# Editing a minibinder against an NTF2-related export protein

The target is an NTF2-related export protein from Chelicerata, possibly just one domain of it.

Target sequence: MTDKRSKVDLSGQSGIDFSKLFYETMDKKRHLVSNLYLDTATLVWNGNPYQGKENISKFYETLPVSSTDIRSVDAQPILDEYVQGQTTVLVSVSGIVKFTGRSSTLYSESFLLTAQQGSSGNVWKIVSDCFRFHETLS

The site combines a helix bearing Lys58, Phe59, Glu61 and Thr62, the following Leu63–Val65 loop, strand residues Trp45, Asn48–Tyr50 and Phe133, and a loop carrying Arg102.

The 89-residue starting binder: SREEVIRFREGALEFLKENYSEEVQEYFRDRFRILEDPEKQYEFADSLEDAFAGVFQNALARGLISEEDVRRFFDELGDEYLPLLREIL

The predicted pose of the binder on its target:
Amino acid sequence: MTDKRSKVDLSGQSGIDFSKLFYETMDKKRHLVSNLYLDTATLVWNGNPYQGKENISKFYETLPVSSTDIRSVDAQPILDEYVQGQTTVLVSVSGIVKFTGRSSTLYSESFLLTAQQGSSGNVWKIVSDCFRFHETLS
Amino acid sequence: SREEVIRFREGALEFLKENYSEEVQEYFRDRFRILEDPEKQYEFADSLEDAFAGVFQNALARGLISEEDVRRFFDELGDEYLPLLREIL
Repeated sequence: MTDKRSKVDLSGQSGIDFSKLFYETMDKKRHLVSNLYLDTATLVWNGNPYQGKENISKFYETLPVSSTDIRSVDAQPILDEYVQGQTTVLVSVSGIVKFTGRSSTLYSESFLLTAQQGSSGNVWKIVSDCFRFHETLS
Repeated sequence: SREEVIRFREGALEFLKENYSEEVQEYFRDRFRILEDPEKQYEFADSLEDAFAGVFQNALARGLISEEDVRRFFDELGDEYLPLLREIL
């Protein structure tokens, strides 16, 4: 029943919960989504890099209103040997996003998450984010 | 067209200058700059009309600009921009 199996089970549910929160925020409260990022986080969006929470926020507010349908979420902890002392989870998402004025589009997105201790318990924040459209439905 | 895009952008910033604070003007200016960055590797929008819609939609959602003012601005631009207005609202 070791720490590794328990960590995998916990990270799986945390990845699902975080992904739901992320896309609900992106779709319904766009101006708040950058709060899910570390100040120093990076985003690569279809090959375009954005460094830092403020730049990520400004970029996201150029995107139309969206509606997201999550199709799969896979989450795994990064083992202690690679990240020593950090609770870090890699979350891989695939789904369909509908931006206003465009066809529904398949996408994939990966989050590197870290847990920070907040006043009310752990808070998940994005360290690194990579988003890409799939081109099968152009 | 290219001339229509330049006219739209400059018209929007002029309308904002006449009716809104510097903070609101900077909101649009910063996001227009991101959309018009010539060094981007990937262009999301098929047309600049689609690209500009997102900025207006997000500004409306924040309460930075009123729906009434958006309609008034588009009335000044003419009928060729009605599809964009419809997408925004």

It meets this site with helices 2 and 3 and the loop between them. All structures and outcomes here are computed, not measured. Each trial is compared with the reference, the best design so far, beginning with this one.

## Trial 1: Lys40His/Gln57Phe

Lys40His/Gln57Phe is strongly disfavored by the calculation. In the reference, the binder's loop residue Lys40 rests against target Asn48, while Gln57 in helix 3 hydrogen-bonds to the backbone of target Val65. Phenylalanine cannot make that bond, but the variant has no reliable pose, so either edit could be responsible.

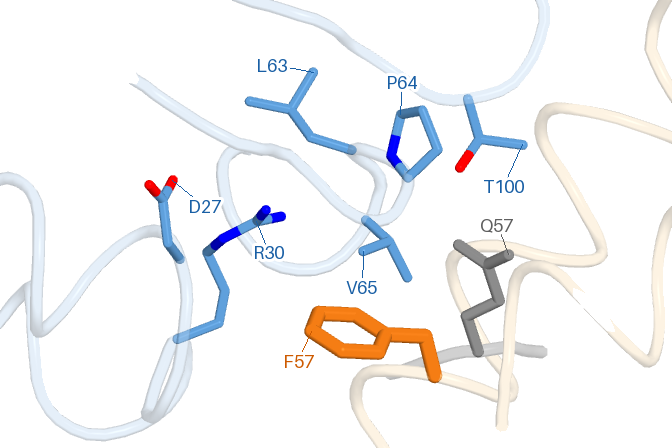
Gln57Phe near target Pro64 and Val65, with the old side chain gray, the new one orange and target residues blue. Only one of the repeated predictions is pictured each time, with dashes for its possible hydrogen bonds; the text follows the consensus of the predictions, so the two can differ.

## Trial 2: Ile34Asn/Gln57Leu

The predicted effect of Ile34Asn/Gln57Leu is sharply negative. Ile34, in binder helix 2, lies against target Lys58, Phe59 and Thr62. Asparagine puts a polar group on that greasy contact, and leucine removes Gln57's hydrogen-bonding amide. Either might explain why the placement becomes uncertain.

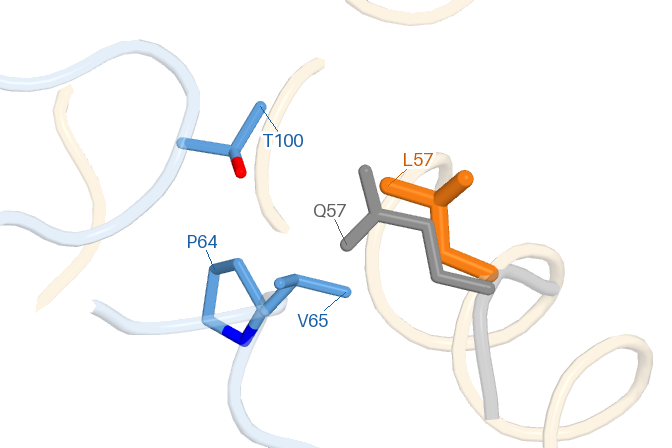
Gln57Leu, overlaid on the earlier pose, near target Pro64, Val65 and Thr100.

## Trial 3: Ile34Val/Ser47Phe/Gly54Asn

Ile34Val/Ser47Phe/Gly54Asn gives a large predicted loss. Valine shortens the helix 2 contact, phenylalanine enlarges a loop residue with no stable target partner, and asparagine adds a side chain where helix 3 skims target Glu61–Pro64. No dependable pose emerges to separate their effects.

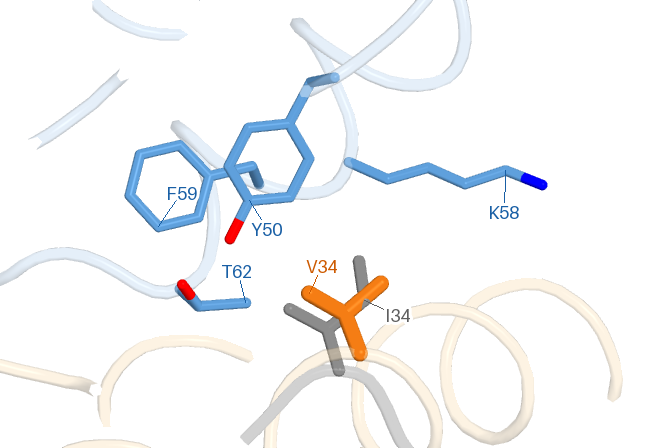
Ile34Val beside target Lys58, Phe59 and Thr62.

## Trial 4: Tyr27Asp/Arg31His

With Tyr27Asp/Arg31His, the design is expected to be a much weaker binder. Both helix 2 residues hold target Glu61, Tyr27 by a hydrogen bond and Arg31 by a salt bridge. Aspartate brings a like charge, and histidine is shorter and mostly neutral, plausibly explaining why the complex cannot be placed with confidence.

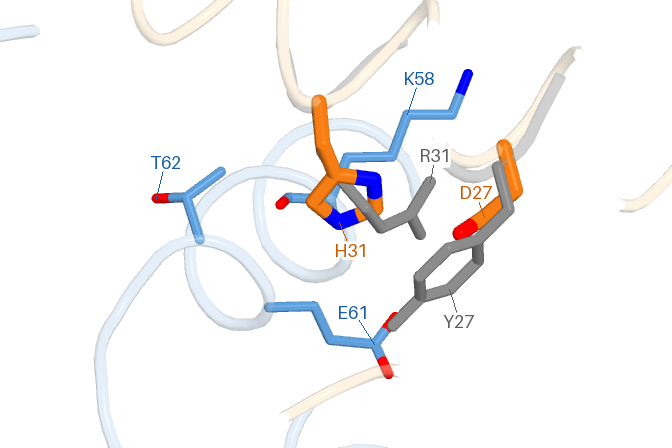
Arg31His and Tyr27Asp, overlaid on the earlier pose, near target Lys58, Glu61 and Thr62.

## Trial 5: Tyr42Phe/Phe44Trp/Asn58Gln

The calculation disfavors Tyr42Phe/Phe44Trp/Asn58Gln. In the binder loop, position 42 stays peripheral, while Trp44 keeps most of phenylalanine's nonpolar contacts but loses target Phe99 and its packing against Arg102. In helix 3, Asn58 hydrogen-bonds to the backbone of target Glu61 and Leu63; the longer glutamine keeps only the Leu63 bond, which may contribute.

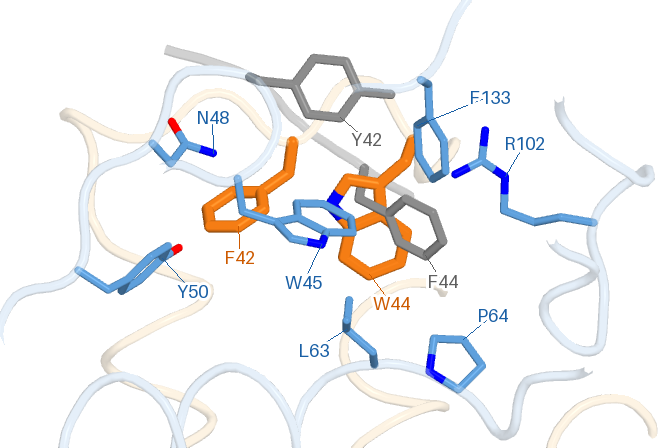
Phe44Trp and Tyr42Phe among target Trp45, Asn48, Leu63, Pro64 and Phe133.

## Trial 6: Phe44Tyr/Ala51Ser/Glu87Leu

Phe44Tyr/Ala51Ser/Glu87Leu brings a predicted gain. The loop's Tyr44 retains only target Arg102 and Phe133 as partners, Ser51 in helix 3 gives up a faint contact with target Thr62, and position 87 in helix 5 still just grazes target Thr100 and Gly101. These contacts do not explain the gain. All three edits enter the reference.

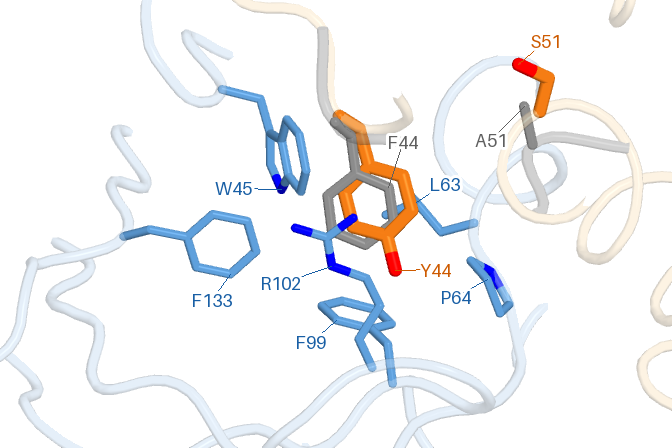
Phe44Tyr and Ala51Ser, with target Trp45, Leu63, Arg102 and Phe133.

## Trial 7: Glu39Phe/Ser47Phe/Gly54Asn

For Glu39Phe/Ser47Phe/Gly54Asn, the predicted effect is strongly negative. Two polar binder loop residues without lasting target contacts become aromatic, and asparagine again replaces the glycine facing target Glu61–Pro64. The model settles on no convincing arrangement.

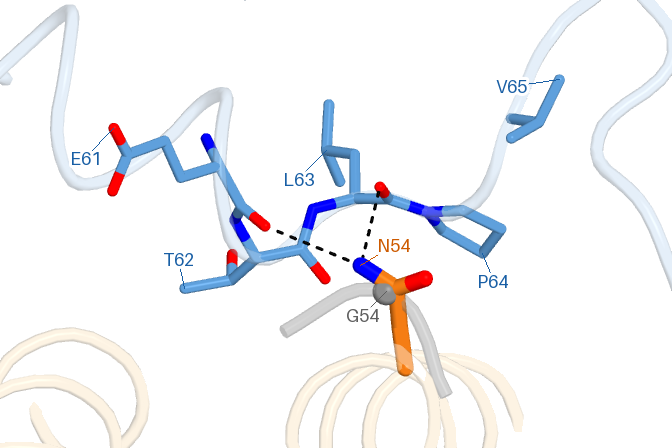
Gly54Asn beside target Glu61 through Val65.

## Trial 8: Glu39Phe/Ser47Phe

Glu39Phe/Ser47Phe is expected to be a weaker binder. Phe39 finds no partner, but Phe47 settles onto target Trp45, Leu63, Pro64, Phe99 and Arg102, the patch once covered by the binder's Phe44. Binder Asp46 also gains a backbone hydrogen bond to target Arg102. New contacts evidently do not guarantee a gain. Still, the loss is milder than in trial 7, which differs only by Gly54Asn.

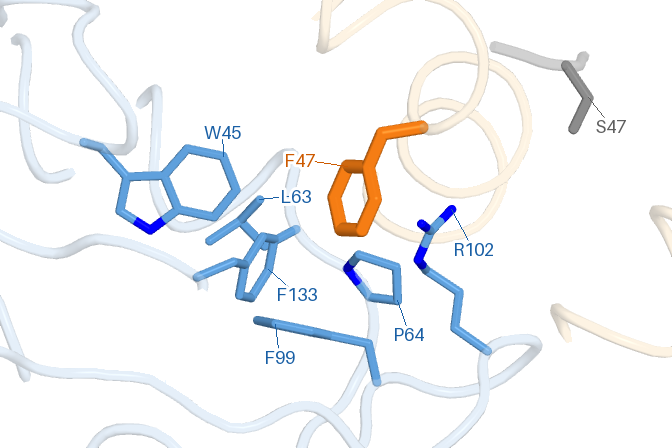
Ser47Phe near target Trp45, Leu63, Pro64 and Arg102, with the old binder overlaid on the new pose.

## Trial 9: Ile34Val/Ser47Phe/Leu84Ile

A predicted loss follows Ile34Val/Ser47Phe/Leu84Ile. Val34 keeps isoleucine's target partners, and position 84 in helix 5 remains off the interface. Phe47 and Asp46 behave as in trial 8. The contacts reveal no clear cause, though Ser47Phe is common to both trials.

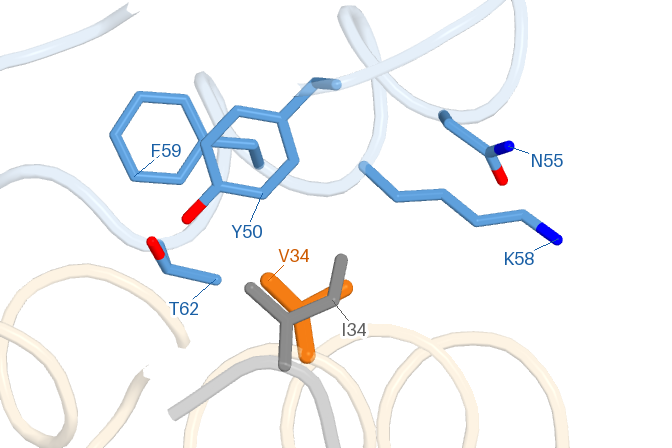
Ile34Val with target Tyr50, Lys58, Phe59 and Thr62.

## Trial 10: Ser47Phe/Gly54Asn

Ser47Phe/Gly54Asn is heavily disfavored by the calculation. Phe47 allows a defined pose in trials 8 and 9, but never alongside Asn54. Perhaps the polar amide sits poorly against target Leu63 and Pro64, although it is only tried together with Phe47.

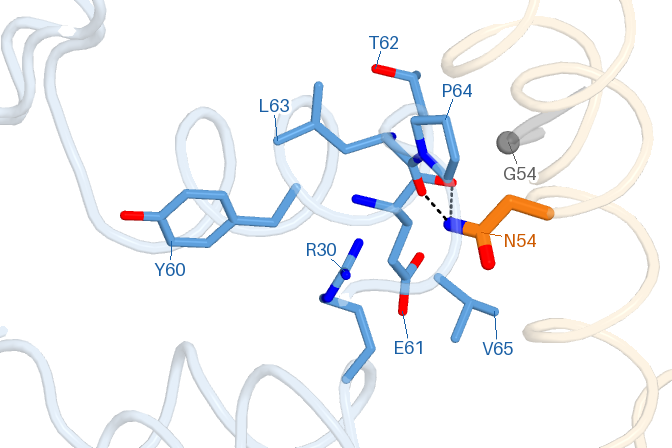
Gly54Asn near target Thr62, Leu63 and Pro64.

## Trial 11: Tyr27Trp/Lys40Tyr/Tyr42Asp

Tyr27Trp/Lys40Tyr/Tyr42Asp produces a steep predicted loss. Trp27 still leans on target Glu61 but lacks tyrosine's hydrogen bond. Tyr40 trades target Asn48 for Phe59. In this reference, binder Tyr42 touches target Trp45 and makes a backbone hydrogen bond with Asn48; the small, charged aspartate does neither. The damage may be shared.

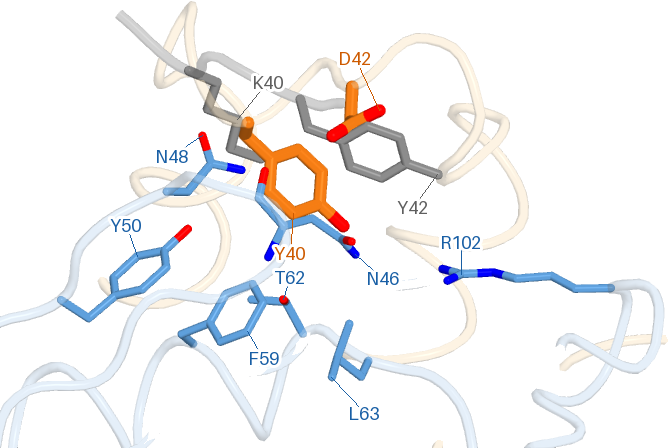
Lys40Tyr and Tyr42Asp near target Asn48, Tyr50 and Phe59.

## Trial 12: Leu35Ala/Tyr44Phe/Val55Pro

The predicted effect of Leu35Ala/Tyr44Phe/Val55Pro is negative. Phe44 recovers its broad nonpolar contacts, but in helix 2 the short Ala35 no longer reaches target Thr62. Binder Ile34 also loses its partners as Arg33 meets target Thr62, suggesting a shifted helix. Pro55 still touches that threonine, though proline may strain helix 3.

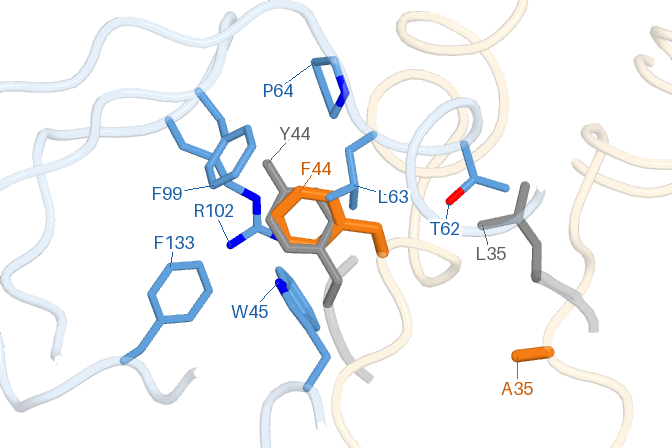
Tyr44Phe and Leu35Ala, with target Trp45, Thr62, Pro64 and Phe133.

## Trial 13: Lys40Tyr/Ser47Phe

Lys40Tyr/Ser47Phe is disfavored by the calculation. Tyr40 preserves the contact with target Asn48, Phe47 covers target Leu63, Pro64, Phe99 and Arg102, and binder Ser51 gains a hydrogen bond to the backbone of target Thr62. Nothing here accounts for the loss, though seating Phe47 may force an unfavorable loop shape.

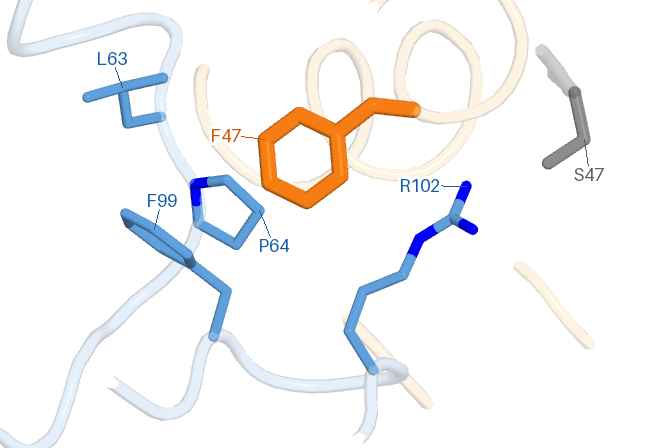
Ser47Phe near target Leu63, Pro64, Phe99 and Arg102, with the old binder overlaid on the new pose.

## Trial 14: Lys40Tyr/Asp75Ala

Lys40Tyr/Asp75Ala is expected to be a far weaker binder. Tyr40 only brushes target Asn48, where the flexible lysine rested, and position 75 in helix 4 makes no sustained target contact before or after. So small a contact change hardly explains the drop; an effect on the binder's own fold is possible.

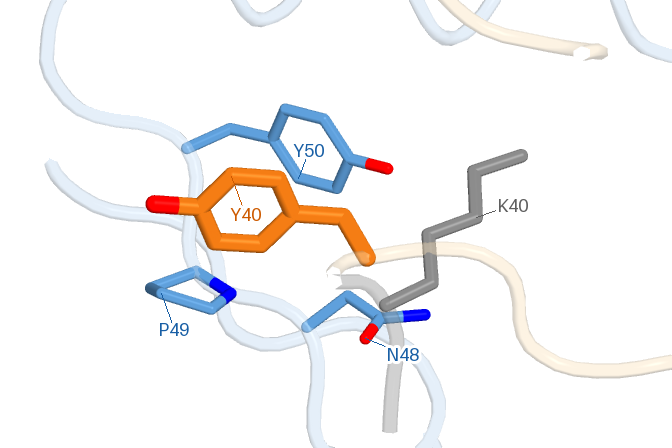
Lys40Tyr beside target Asn48, Pro49 and Tyr50.

## Trial 15: Tyr44Trp/Gly54Tyr

Tyr44Trp/Gly54Tyr is favored by the calculation. Trp44 keeps target Arg102 and Phe133 and adds Trp45, Leu63 and Pro64, while Tyr54 turns glycine's glancing approach into real packing on target Leu63 and Pro64. Binder Asp46 gains a salt bridge to target Arg102 and Lys40 reaches target Pro49, though Ile34 loses target Thr62.

The two rings plausibly cover this nonpolar patch together, but neither can take sole credit, and Trp44 also appeared in trial 5's predicted loss. Tyr54 does show that position 54 has room for bulk. Both edits join the reference.

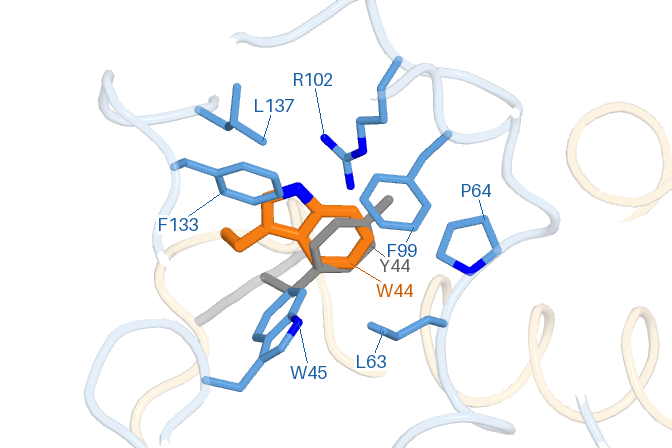
Tyr44Trp among target Trp45, Leu63, Pro64, Arg102 and Phe133.

## Trial 16: Tyr42Asp/Trp44Pro

Tyr42Asp/Trp44Pro leads to a predicted loss. Binder Tyr42 now hydrogen-bonds to target Tyr50, a link that aspartate drops. Pro44 touches only target Phe133 and Glu135, and binder Lys40 lets go of target Pro49 and Tyr50. Binder Glu43 reaches target Trp45, but probably cannot make up for the missing rings.

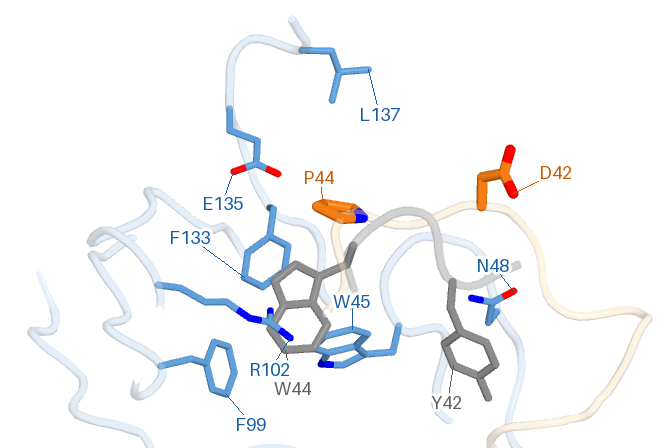
Trp44Pro and Tyr42Asp near target Trp45, Asn48, Phe133 and Glu135.

## Trial 17: Tyr54Val/Val55Asn/Arg62His

The calculation strongly disfavors Tyr54Val/Val55Asn/Arg62His. These helix 3 edits remove the ring on target Leu63 and Pro64, put a polar group where valine met target Thr62, and replace an arginine that salt-bridges target Glu61. Any could matter, and no trustworthy pose remains.

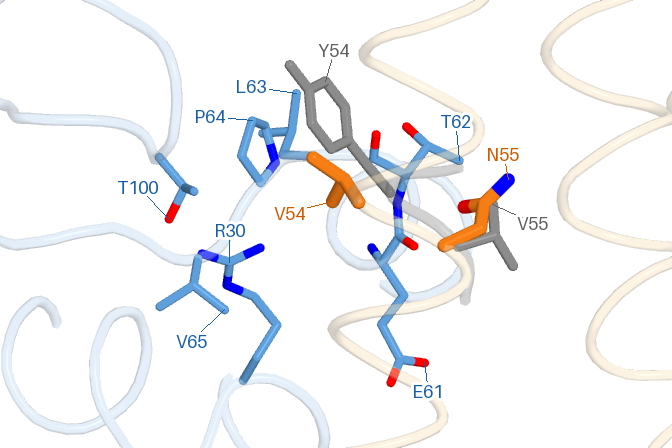
Tyr54Val and Val55Asn, overlaid on the earlier pose, near target Thr62, Leu63 and Pro64.

## The resulting design

The best design comes from trial 15 and carries Phe44Trp/Ala51Ser/Gly54Tyr/Glu87Leu relative to the start. It is expected to be a much stronger binder, and its interface is modelled with confidence.

Final sequence: SREEVIRFREGALEFLKENYSEEVQEYFRDRFRILEDPEKQYEWADSLEDSFAYVFQNALARGLISEEDVRRFFDELGDEYLPLLRLIL

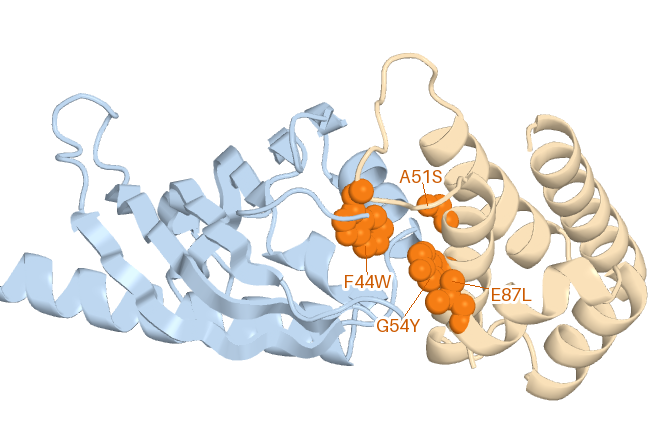
The final complex, with the target pale blue, the binder pale orange and side chains that differ from the start as orange spheres.

## What this target wants

The predictions favor aromatic rings at binder positions 44 and 54, best seen as tryptophan and tyrosine, over the target patch formed by Trp45, Leu63, Pro64 and Phe133. Nonpolar Ile34, Leu35 and Val55 cover the target helix around Phe59 and Thr62.

Polar partners surround this packing. Target Glu61 takes a hydrogen bond from binder Tyr27 and salt bridges from Arg31 and Arg62. Binder Asp30 and Asp46 pair with target Lys58 and Arg102, respectively. The amides of binder Gln57 and Asn58 bond to the target backbone, and Lys40, Gln41 and Tyr42 hold the target's Asn48–Tyr50 strand.

Since edits always came in groups, the cautions are tentative. The predictions argue against asparagine at 54, especially with phenylalanine at 47, and against Phe47 generally despite its contacts. They also discourage replacing Lys40, putting aspartate at 42 or proline at 44, shrinking the nonpolar helix contacts or making them polar, and removing the partners of target Glu61 or the amide at binder position 57.